Substitutions in a minibinder against 7-cyano-7-deazaguanine reductase

The target was an NADPH-dependent 7-cyano-7-deazaguanine reductase from Actinomycetes, possibly a single domain of the enzyme. The binding site was a face of its β-sheet and the adjoining loops. All structures and binding outcomes here were computed, not measured.

Target sequence: MDAGGLETFPAPAGIGVVRFRTAELTAFCPVTAQPDLYAMDFGYLPDDRCLESKSFKLYLHSFRDRGIFCETLAVTLLQDLVAVLRPRAATVRLEQQVRGGLVLHAQADHEGGVR

Starting binder, a helical protein of 94 residues: SEAEEMAELRARIEGLRRFMERAIRANERIKGMGVSEETKRDMADAVRELNEADGKYKAAPDDDEPTHYVVFLQMLALKQVAKDILERARREAA

Modelled complex:
């Protein structure tokens, strides 16, 4: 399911930061076609919408068959989530498990501004 | 590692604290400009909220990741708010 399947609901009054973590995000390397495993940490400060968790889970599963670089994935996740949430601020951090002791992190941030 | 992630998060907050210092100075300058009372009030409110987030940051233990994460997002949102208000102030004073 692509970004078009992401669902939102009205943010409750008084809500602060909302945060999703998973260690189970999977895509594949566009160069080697091997699976890439990610820990993902997504947080946002809502304006008027919160992310519905079941649709988000299905959206994340959709990357299983996508060849994508870690850095591109971080930006893609942020852009898709910002488009449906229009949050006051948001951040995505990915950690890719990499062979040979190298650990790859990518981070993308969004500053929402005044509306 | 967790330690590296905390160090990076704190470094990003420190960058936002440097913006906060500029916003405080800009708030003082706005008082002497030909800008509306609404703009002056909005900027003072943004600076107050930045100081409140900074207070939470300074009070938290260095390893309090949840508090640092909240402060980071609060300051990030307030940075854009303050930038938008300053842009408005420049248009009013032109």
């Amino acid at each position: 399911m692509d970004a078009g399947g992401l669902e939102t609901f009205p943010a409750p009054a008084g809500i602060g930061v909302v945060r999703f973590r998973t260690a189970e995000l999977t895509a594949f390397c566009p160069v080697t076609a091997q699976p890439d495993l990610y820990a993902m940490d997504f947080g946002y400060l809502p304006d008027d919408r919160c992310l519905e968790s079941k649709s988000f889970k299905l959206y994340l599963h959709s990357f299983r068959d996508r060849g994508i670089f870690c850095e591109t994935l971080a930006v893609t996740l942020l852009q898709d989530l910002v488009a449906v949430l229009r949050p006051r601020a948001a951040t995505v951090r990915l950690e890719q498990q990499v062979r040979g002791g190298l650990v790859l992190h990518a981070q993308a941030d969004h500053e929402g501004g005044v509306r | 590692s967790e330690a590296e992630e905390m160090a990076e998060l704190r470094a990003r907050i420190e960058g936002l604290r440097r913006f906060m210092e500029r916003a405080i100075r800009a708030n003082e300058r706005i008082k002497g400009m030909g800008v509306s009372e609404e703009t002056k009030r909005d900027m003072a409110d943004a600076v107050r909220e930045l100081n409140e987030a900074d207070g939470k940051y300074k009070a938290a233990p260095d390893d309090d990741e949840p508090t640092h994460y909240v402060v980071f997002l609060q300051m990030l949102a307030l940075k854009q708010v303050a930038k938008d208000i300053l842009e408005r102030a420049r248009r009013e004073a032109a």

The binder laid helix 3 across the sheet, with further contacts from helix 1. Each design was made from, and compared with, the best sequence so far, called the parent sequence.

The first design combined R12A, L76H, A77V and K83R. In helix 1, R12 had formed a salt bridge with target D109. In helix 3, L76 had rested on target A89 and E111, A77 had met target R88, and K83 had grazed target E111. Computed binding went down sharply, and no reliable complex emerged. Losing a salt bridge while reshaping packed side chains may have been responsible.

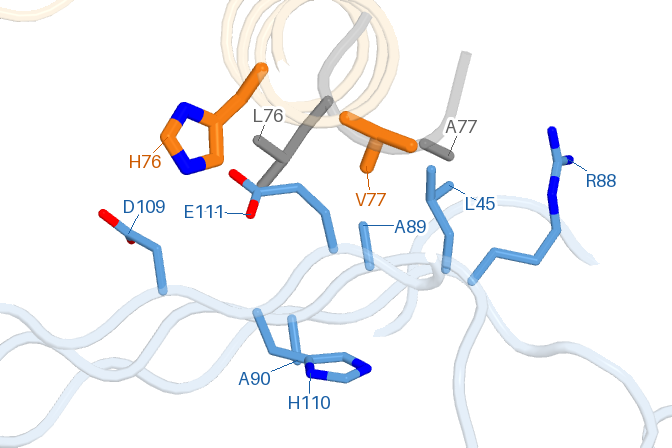
L76H and A77V near target R88, A89 and E111, with old side chains in gray, new ones in orange and target residues in blue. These views use one predicted model apiece and draw its polar contacts as dashes; the discussion ignores those that don't recur across predictions.

Next came F72Y, L73A, Q74E and Q80D, all in helix 3. F72 had touched target T91, and L73 had nestled among target V17, Y44, A89, A90 and T91. Q74 had brushed target L45, while Q80 had lain against target E111 and G113. The predicted loss was large, and the binder's placement was uncertain. Alanine probably left a cavity, and aspartate may have repelled target E111.

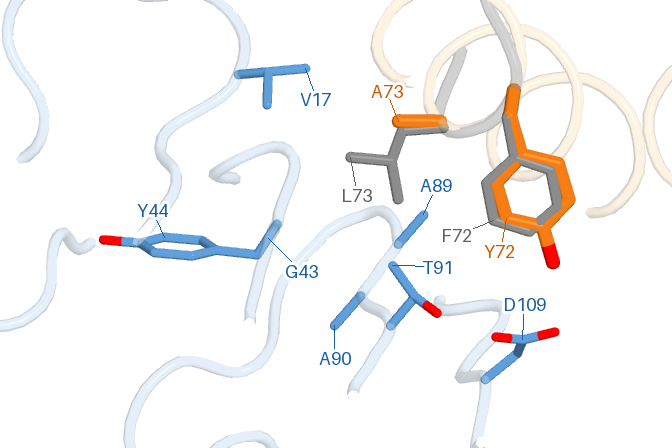
L73A and F72Y, overlaid on the parent's pose, near target V17, Y44 and T91.

Another design carried E5L, E65R, L73F and L76Q. E5 had sat near the like charge of target E95, E65 had paired with target R19 and R21, and both leucines had packed against the sheet. Computed binding fell steeply, with no dependable pose. An arginine facing target arginines was one plausible cause, and crowding by phenylalanine another.

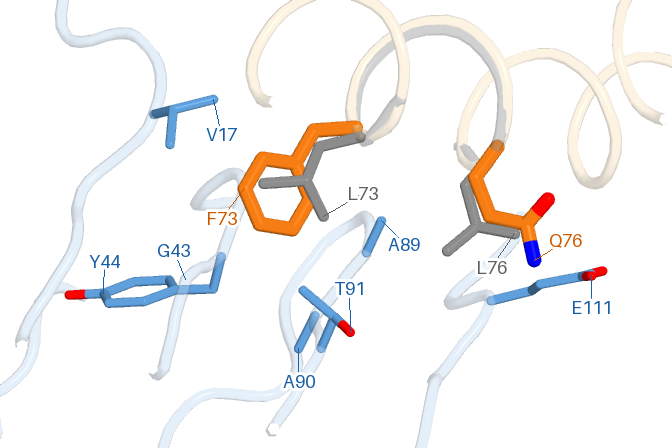
L73F and L76Q, overlaid on the parent's pose, near target V17, A89 and E111.

E5H was then paired with D45E. E5 had been close to target E95, whereas D45, in helix 2, had no lasting target contact. Computed binding went up. H5 leaned on target R93, and E45 still had no steady partner. Relief of charge repulsion was the likelier explanation, although the substitutions were not tested separately. This design became the parent sequence.

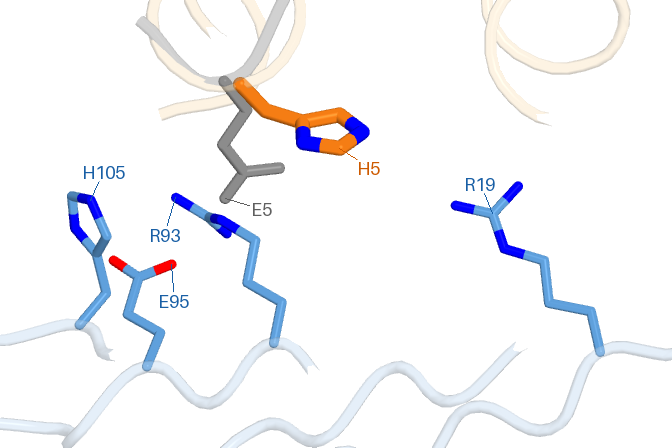
E5H near target R93 and E95.

Y69L and L76I followed. Y69 had covered target V17, R19, G43 and T91 and hydrogen-bonded to the backbone of target G43, while L76 had touched target A89 and E111. A large predicted loss resulted. I76 kept the same neighbors, but L69 retained only target R19, and binder E8 lost its salt bridge to target R93. Leucine apparently could not cover the same surface as a flat ring.

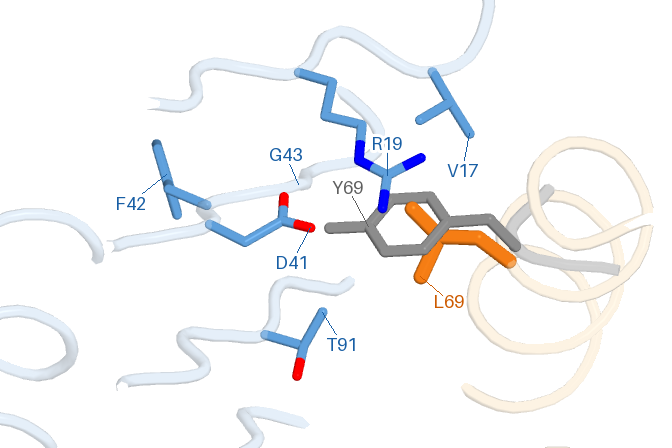
Y69L near target V17, R19, G43 and T91.

Y69R replaced the same sheet-covering tyrosine on its own. Computed binding dropped heavily, and the binder found no convincing position. A flexible, positive side chain probably suited neither the nonpolar surface nor the neighboring target R19.

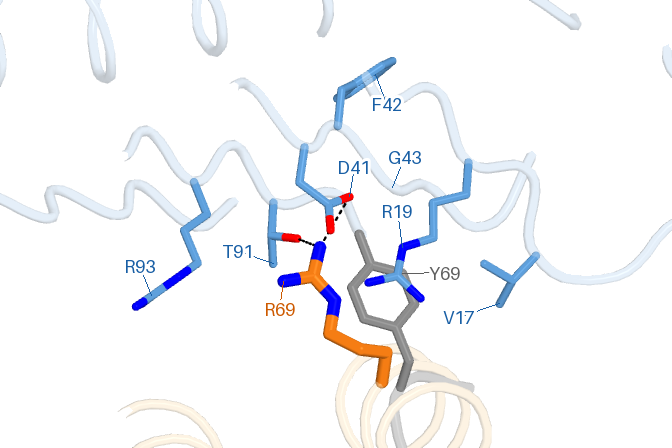
Y69R near target V17, R19 and T91.

The next design contained S1T, R12L, E65I and L76A. S1 had skimmed target E95, R12 had engaged target Q107 and D109, E65 had paired with target R19, and L76 had met target A89 and E111. The outcome was a large predicted loss, without a trustworthy complex. Removing salt bridges and shrinking a packed leucine could each have contributed.

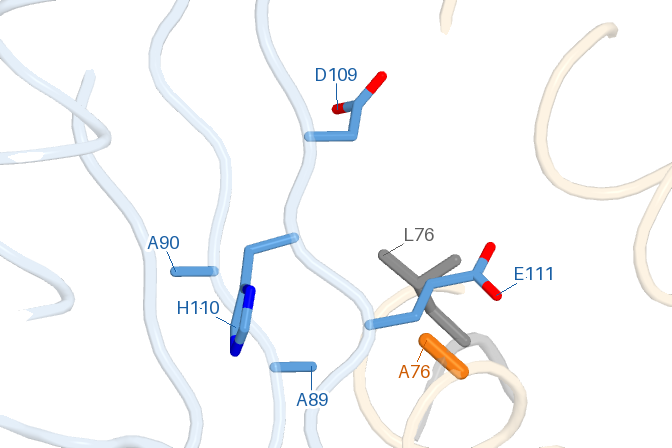
L76A near target A89 and E111.

Y69F, Q74E, K79R and V81I were introduced together in helix 3. Y69 had packed on the sheet and hydrogen-bonded to target G43, Q74 had grazed target L45, K79 had paired with target E111, and V81 had touched target R115. There was a predicted gain. F69 kept the ring's packing without the hydrogen bond, suggesting that the hydroxyl was dispensable. E74 remained peripheral, R79 preserved the salt bridge, and I81 reached target G113 as well as R115. No single substitution could be credited, and all four entered the parent sequence.

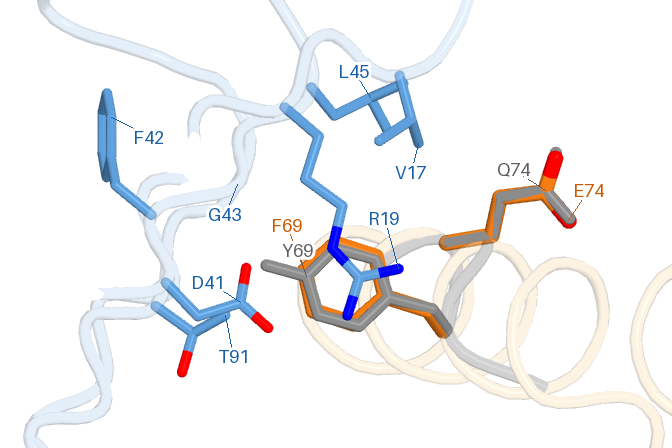
Y69F and Q74E near target V17, R19, G43, L45 and T91.

Q80K changed a glutamine lying along target E111, G112 and G113. Computed binding rose. Lysine had the same neighbors and formed no new salt bridge, so the contacts alone did not explain the gain, though a positive charge near target E111 may have helped. K80 was carried forward.

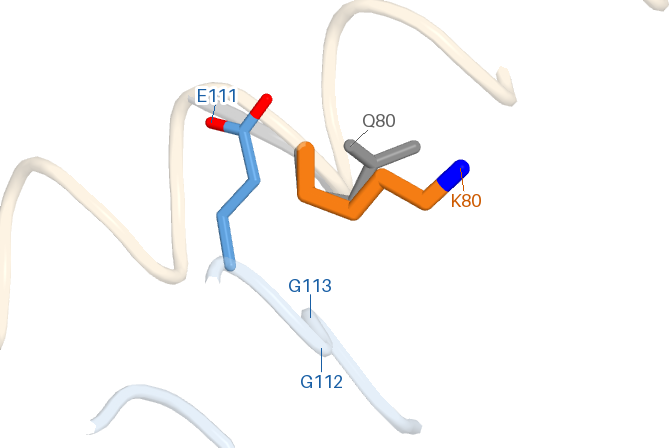
Q80K beside target E111, G112 and G113.

E49W and E65Y each replaced a glutamate. E49, in helix 2, had paired with target R115, and E65 with target R19 and R21, despite lying near target D41. Computed binding went far down. W49 found no stable contact, while Y65 touched target R19 and hydrogen-bonded to target D41. These contacts apparently could not make up for the salt bridges.

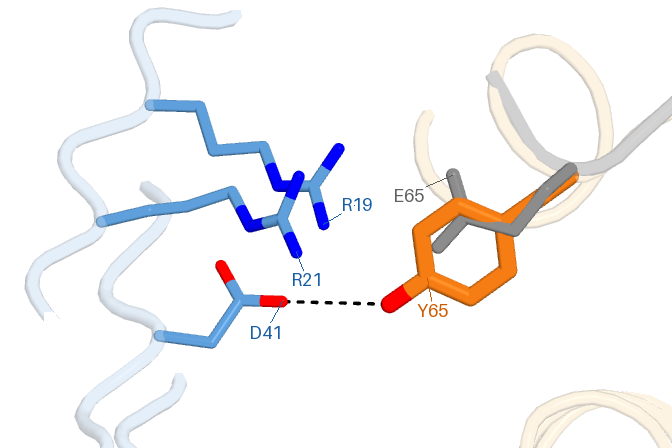
E65Y near target R19, R21 and D41.

H5Y, F72K, K80R and I81R came next. H5 had been in faint contact with target R19 and R93, F72 had rested on target T91, K80 had lined target E111 to G113, and I81 had touched target G113 and V114. The design gave a predicted loss. Y5 met target R93, K72 bonded to target T91 and D109, R80 paired with target E111, and R81 kept only target V114. Meanwhile, binder L76 shifted from target A89 to D109, and binder E49 parted from target R115. The new polar contacts may have come at the expense of the existing fit.

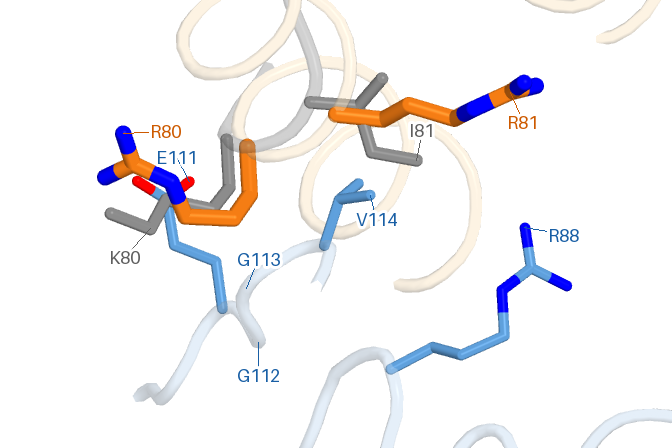
K80R and I81R near target E111, G113 and V114.

A further design combined E8R, E65R, F69A and L73I. E8 had bonded to target R93 and H105, E65 had paired with target R19 and R21, and F69 and L73 had supplied the central packing. The predicted loss was severe, and no pose was credible. Both charge reversals would have set arginine against arginine, probably compounding the loss of the ring.

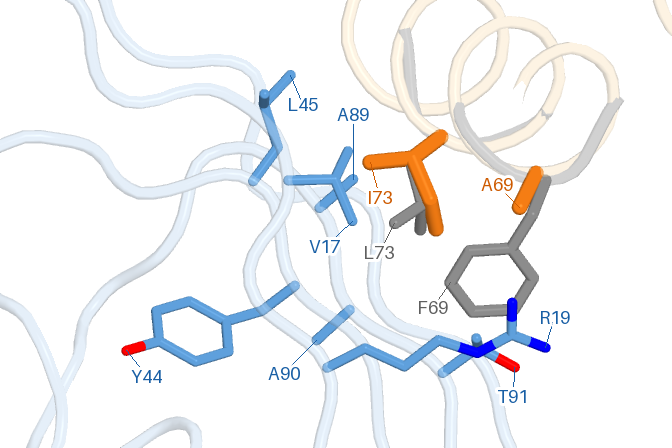
L73I and F69A, overlaid on the parent's pose, near target V17, R19, Y44 and T91.

F69A alone removed the ring from target V17, R19, G43 and T91. Computed binding went down. Alanine scarcely reached target R19, and binder E65 lost its bridge to target R21. The ring thus seemed to matter, but its removal did not account for the whole of the preceding loss.

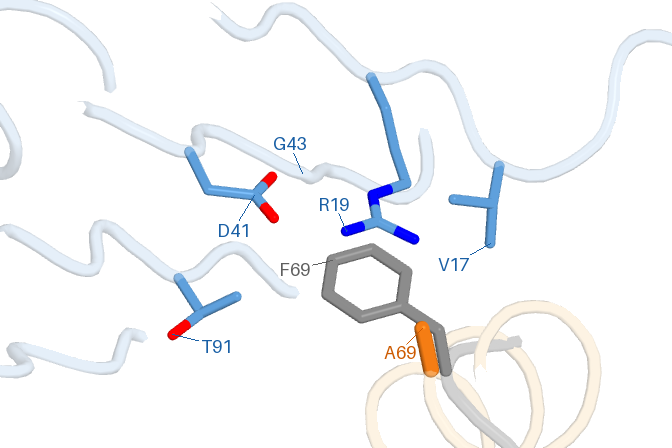
F69A near target V17, R19, G43 and T91.

F69L, L73G, L78M and I81A were made together. F69 and L73 had pressed on the sheet and I81 on target G113 and V114, while L78 had no persistent target contact. Computed binding declined sharply, leaving the complex ill-defined. Much nonpolar surface was gone, and glycine may also have destabilized helix 3.

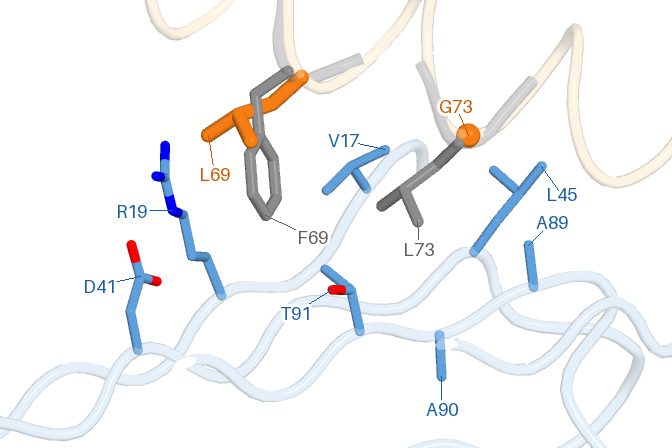
L73G and F69L, overlaid on the parent's pose, near target V17, R19, A89 and T91.

E8T and L73T placed threonine in helices 1 and 3. E8 had engaged target R93 and H105, and L73 had filled the patch around target V17, Y44 and A89. A large predicted loss followed. T8 had no steady partner, and T73 gained target L45 but lost A90 and T91. Binder E65 and K83 also lost bridges to target R21 and E111, respectively. Threonine was probably too short for either role.

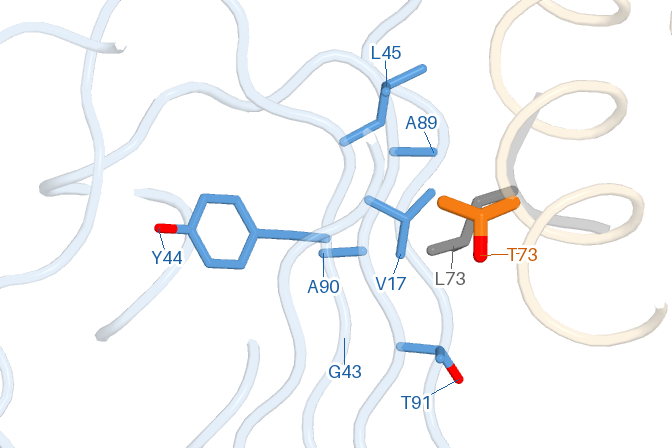
L73T near target V17, Y44, L45, A89 and T91.

F69D put an acid in place of the ring on target V17, R19, G43 and T91. Computed binding went down greatly. D69 formed a salt bridge with target R19, but the packing vanished, and target R93 traded its bridge to binder E8 for a hydrogen bond to binder H5. Since alanine had cost less, a charge on this surface was probably an added penalty.

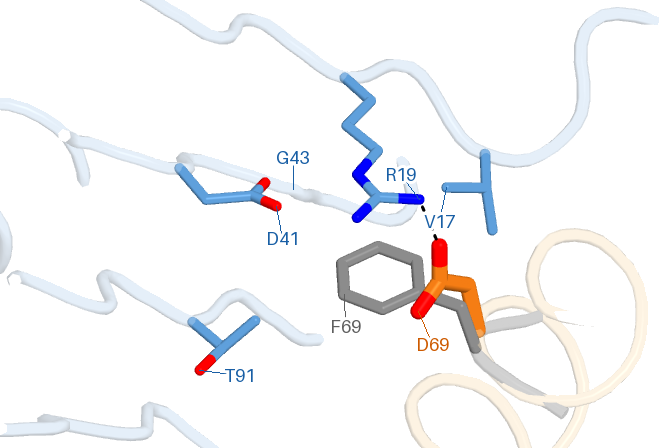
F69D near target V17, R19 and T91.

H5N, V70G, L76K and K80R formed another design. H5 had brushed target R19 and R93, V70 had touched target V17, L76 had rested on target A89 and E111, and K80 had lined target E111 to G113. The result was a predicted loss. N5 hydrogen-bonded to target R93, K76 paired with target D109 and E111, and R80 also paired with E111. However, G70 hardly reached target V17, position 76 left target A89, and binder K83 lost its bridge. Added charge pairs again seemed a poor exchange for packing.

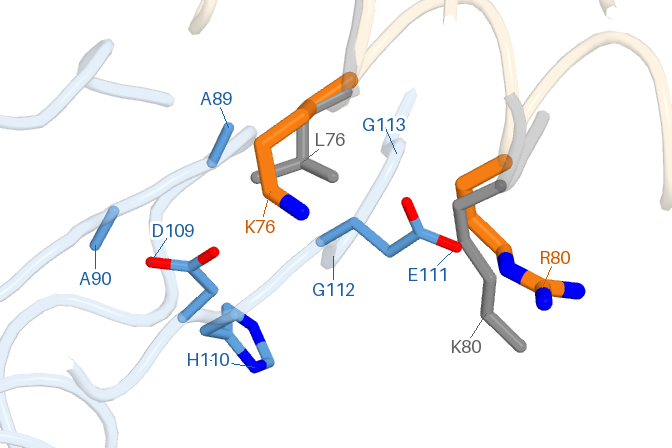
L76K and K80R near target A89, D109 and E111.

R79H replaced an arginine that had formed a salt bridge with target E111. Computed binding was essentially unchanged. Histidine hydrogen-bonded to the same glutamate, suggesting that a polar contact sufficed here, although binder E65 lost its bridge to target R21. The parent sequence kept R79.

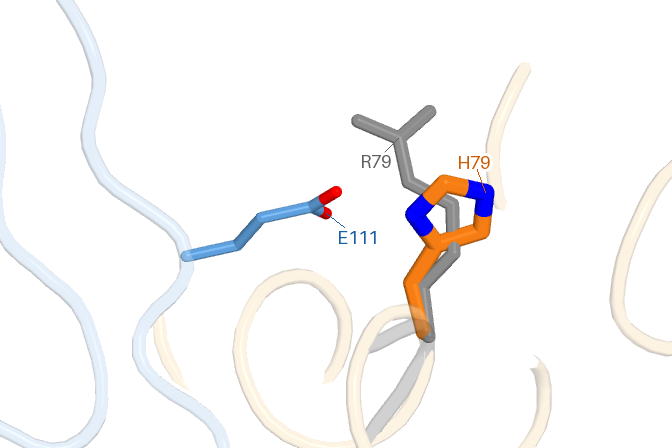
R79H beside target E111.

The best design overall carried E5H, D45E, Y69F, Q74E, K79R, Q80K and V81I. Its interface was modelled with confidence, and its predicted gain over the starting binder was large.

Final sequence: SEAEHMAELRARIEGLRRFMERAIRANERIKGMGVSEETKRDMAEAVRELNEADGKYKAAPDDDEPTHFVVFLEMLALRKIAKDILERARREAA

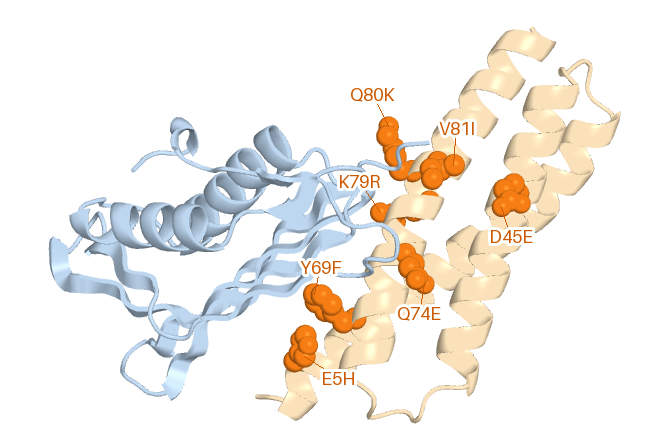
The final complex, with the target in pale blue, the binder in pale orange and side chains differing from the start as orange spheres.

For this target, the predictions favored a nonpolar center on helix 3, ringed by complementary charges. The clearest preference was for an aromatic ring at binder position 69, over target V17, R19, G43 and T91. Leucines at 73 and 76, supported by V70 and F72, also appeared important, although these were changed only alongside other residues.

Around that center, the favored binder had glutamates at 8, 49 and 65 facing target arginines, and R12 facing target D109. Near target E111 it had lysines at 80 and 83, with either arginine or histidine at 79. Dropping the acid at position 5 may also have helped. The predictions argued against shrinking or charging the central side chains, setting like charges opposite each other, and giving up packing to gain a salt bridge.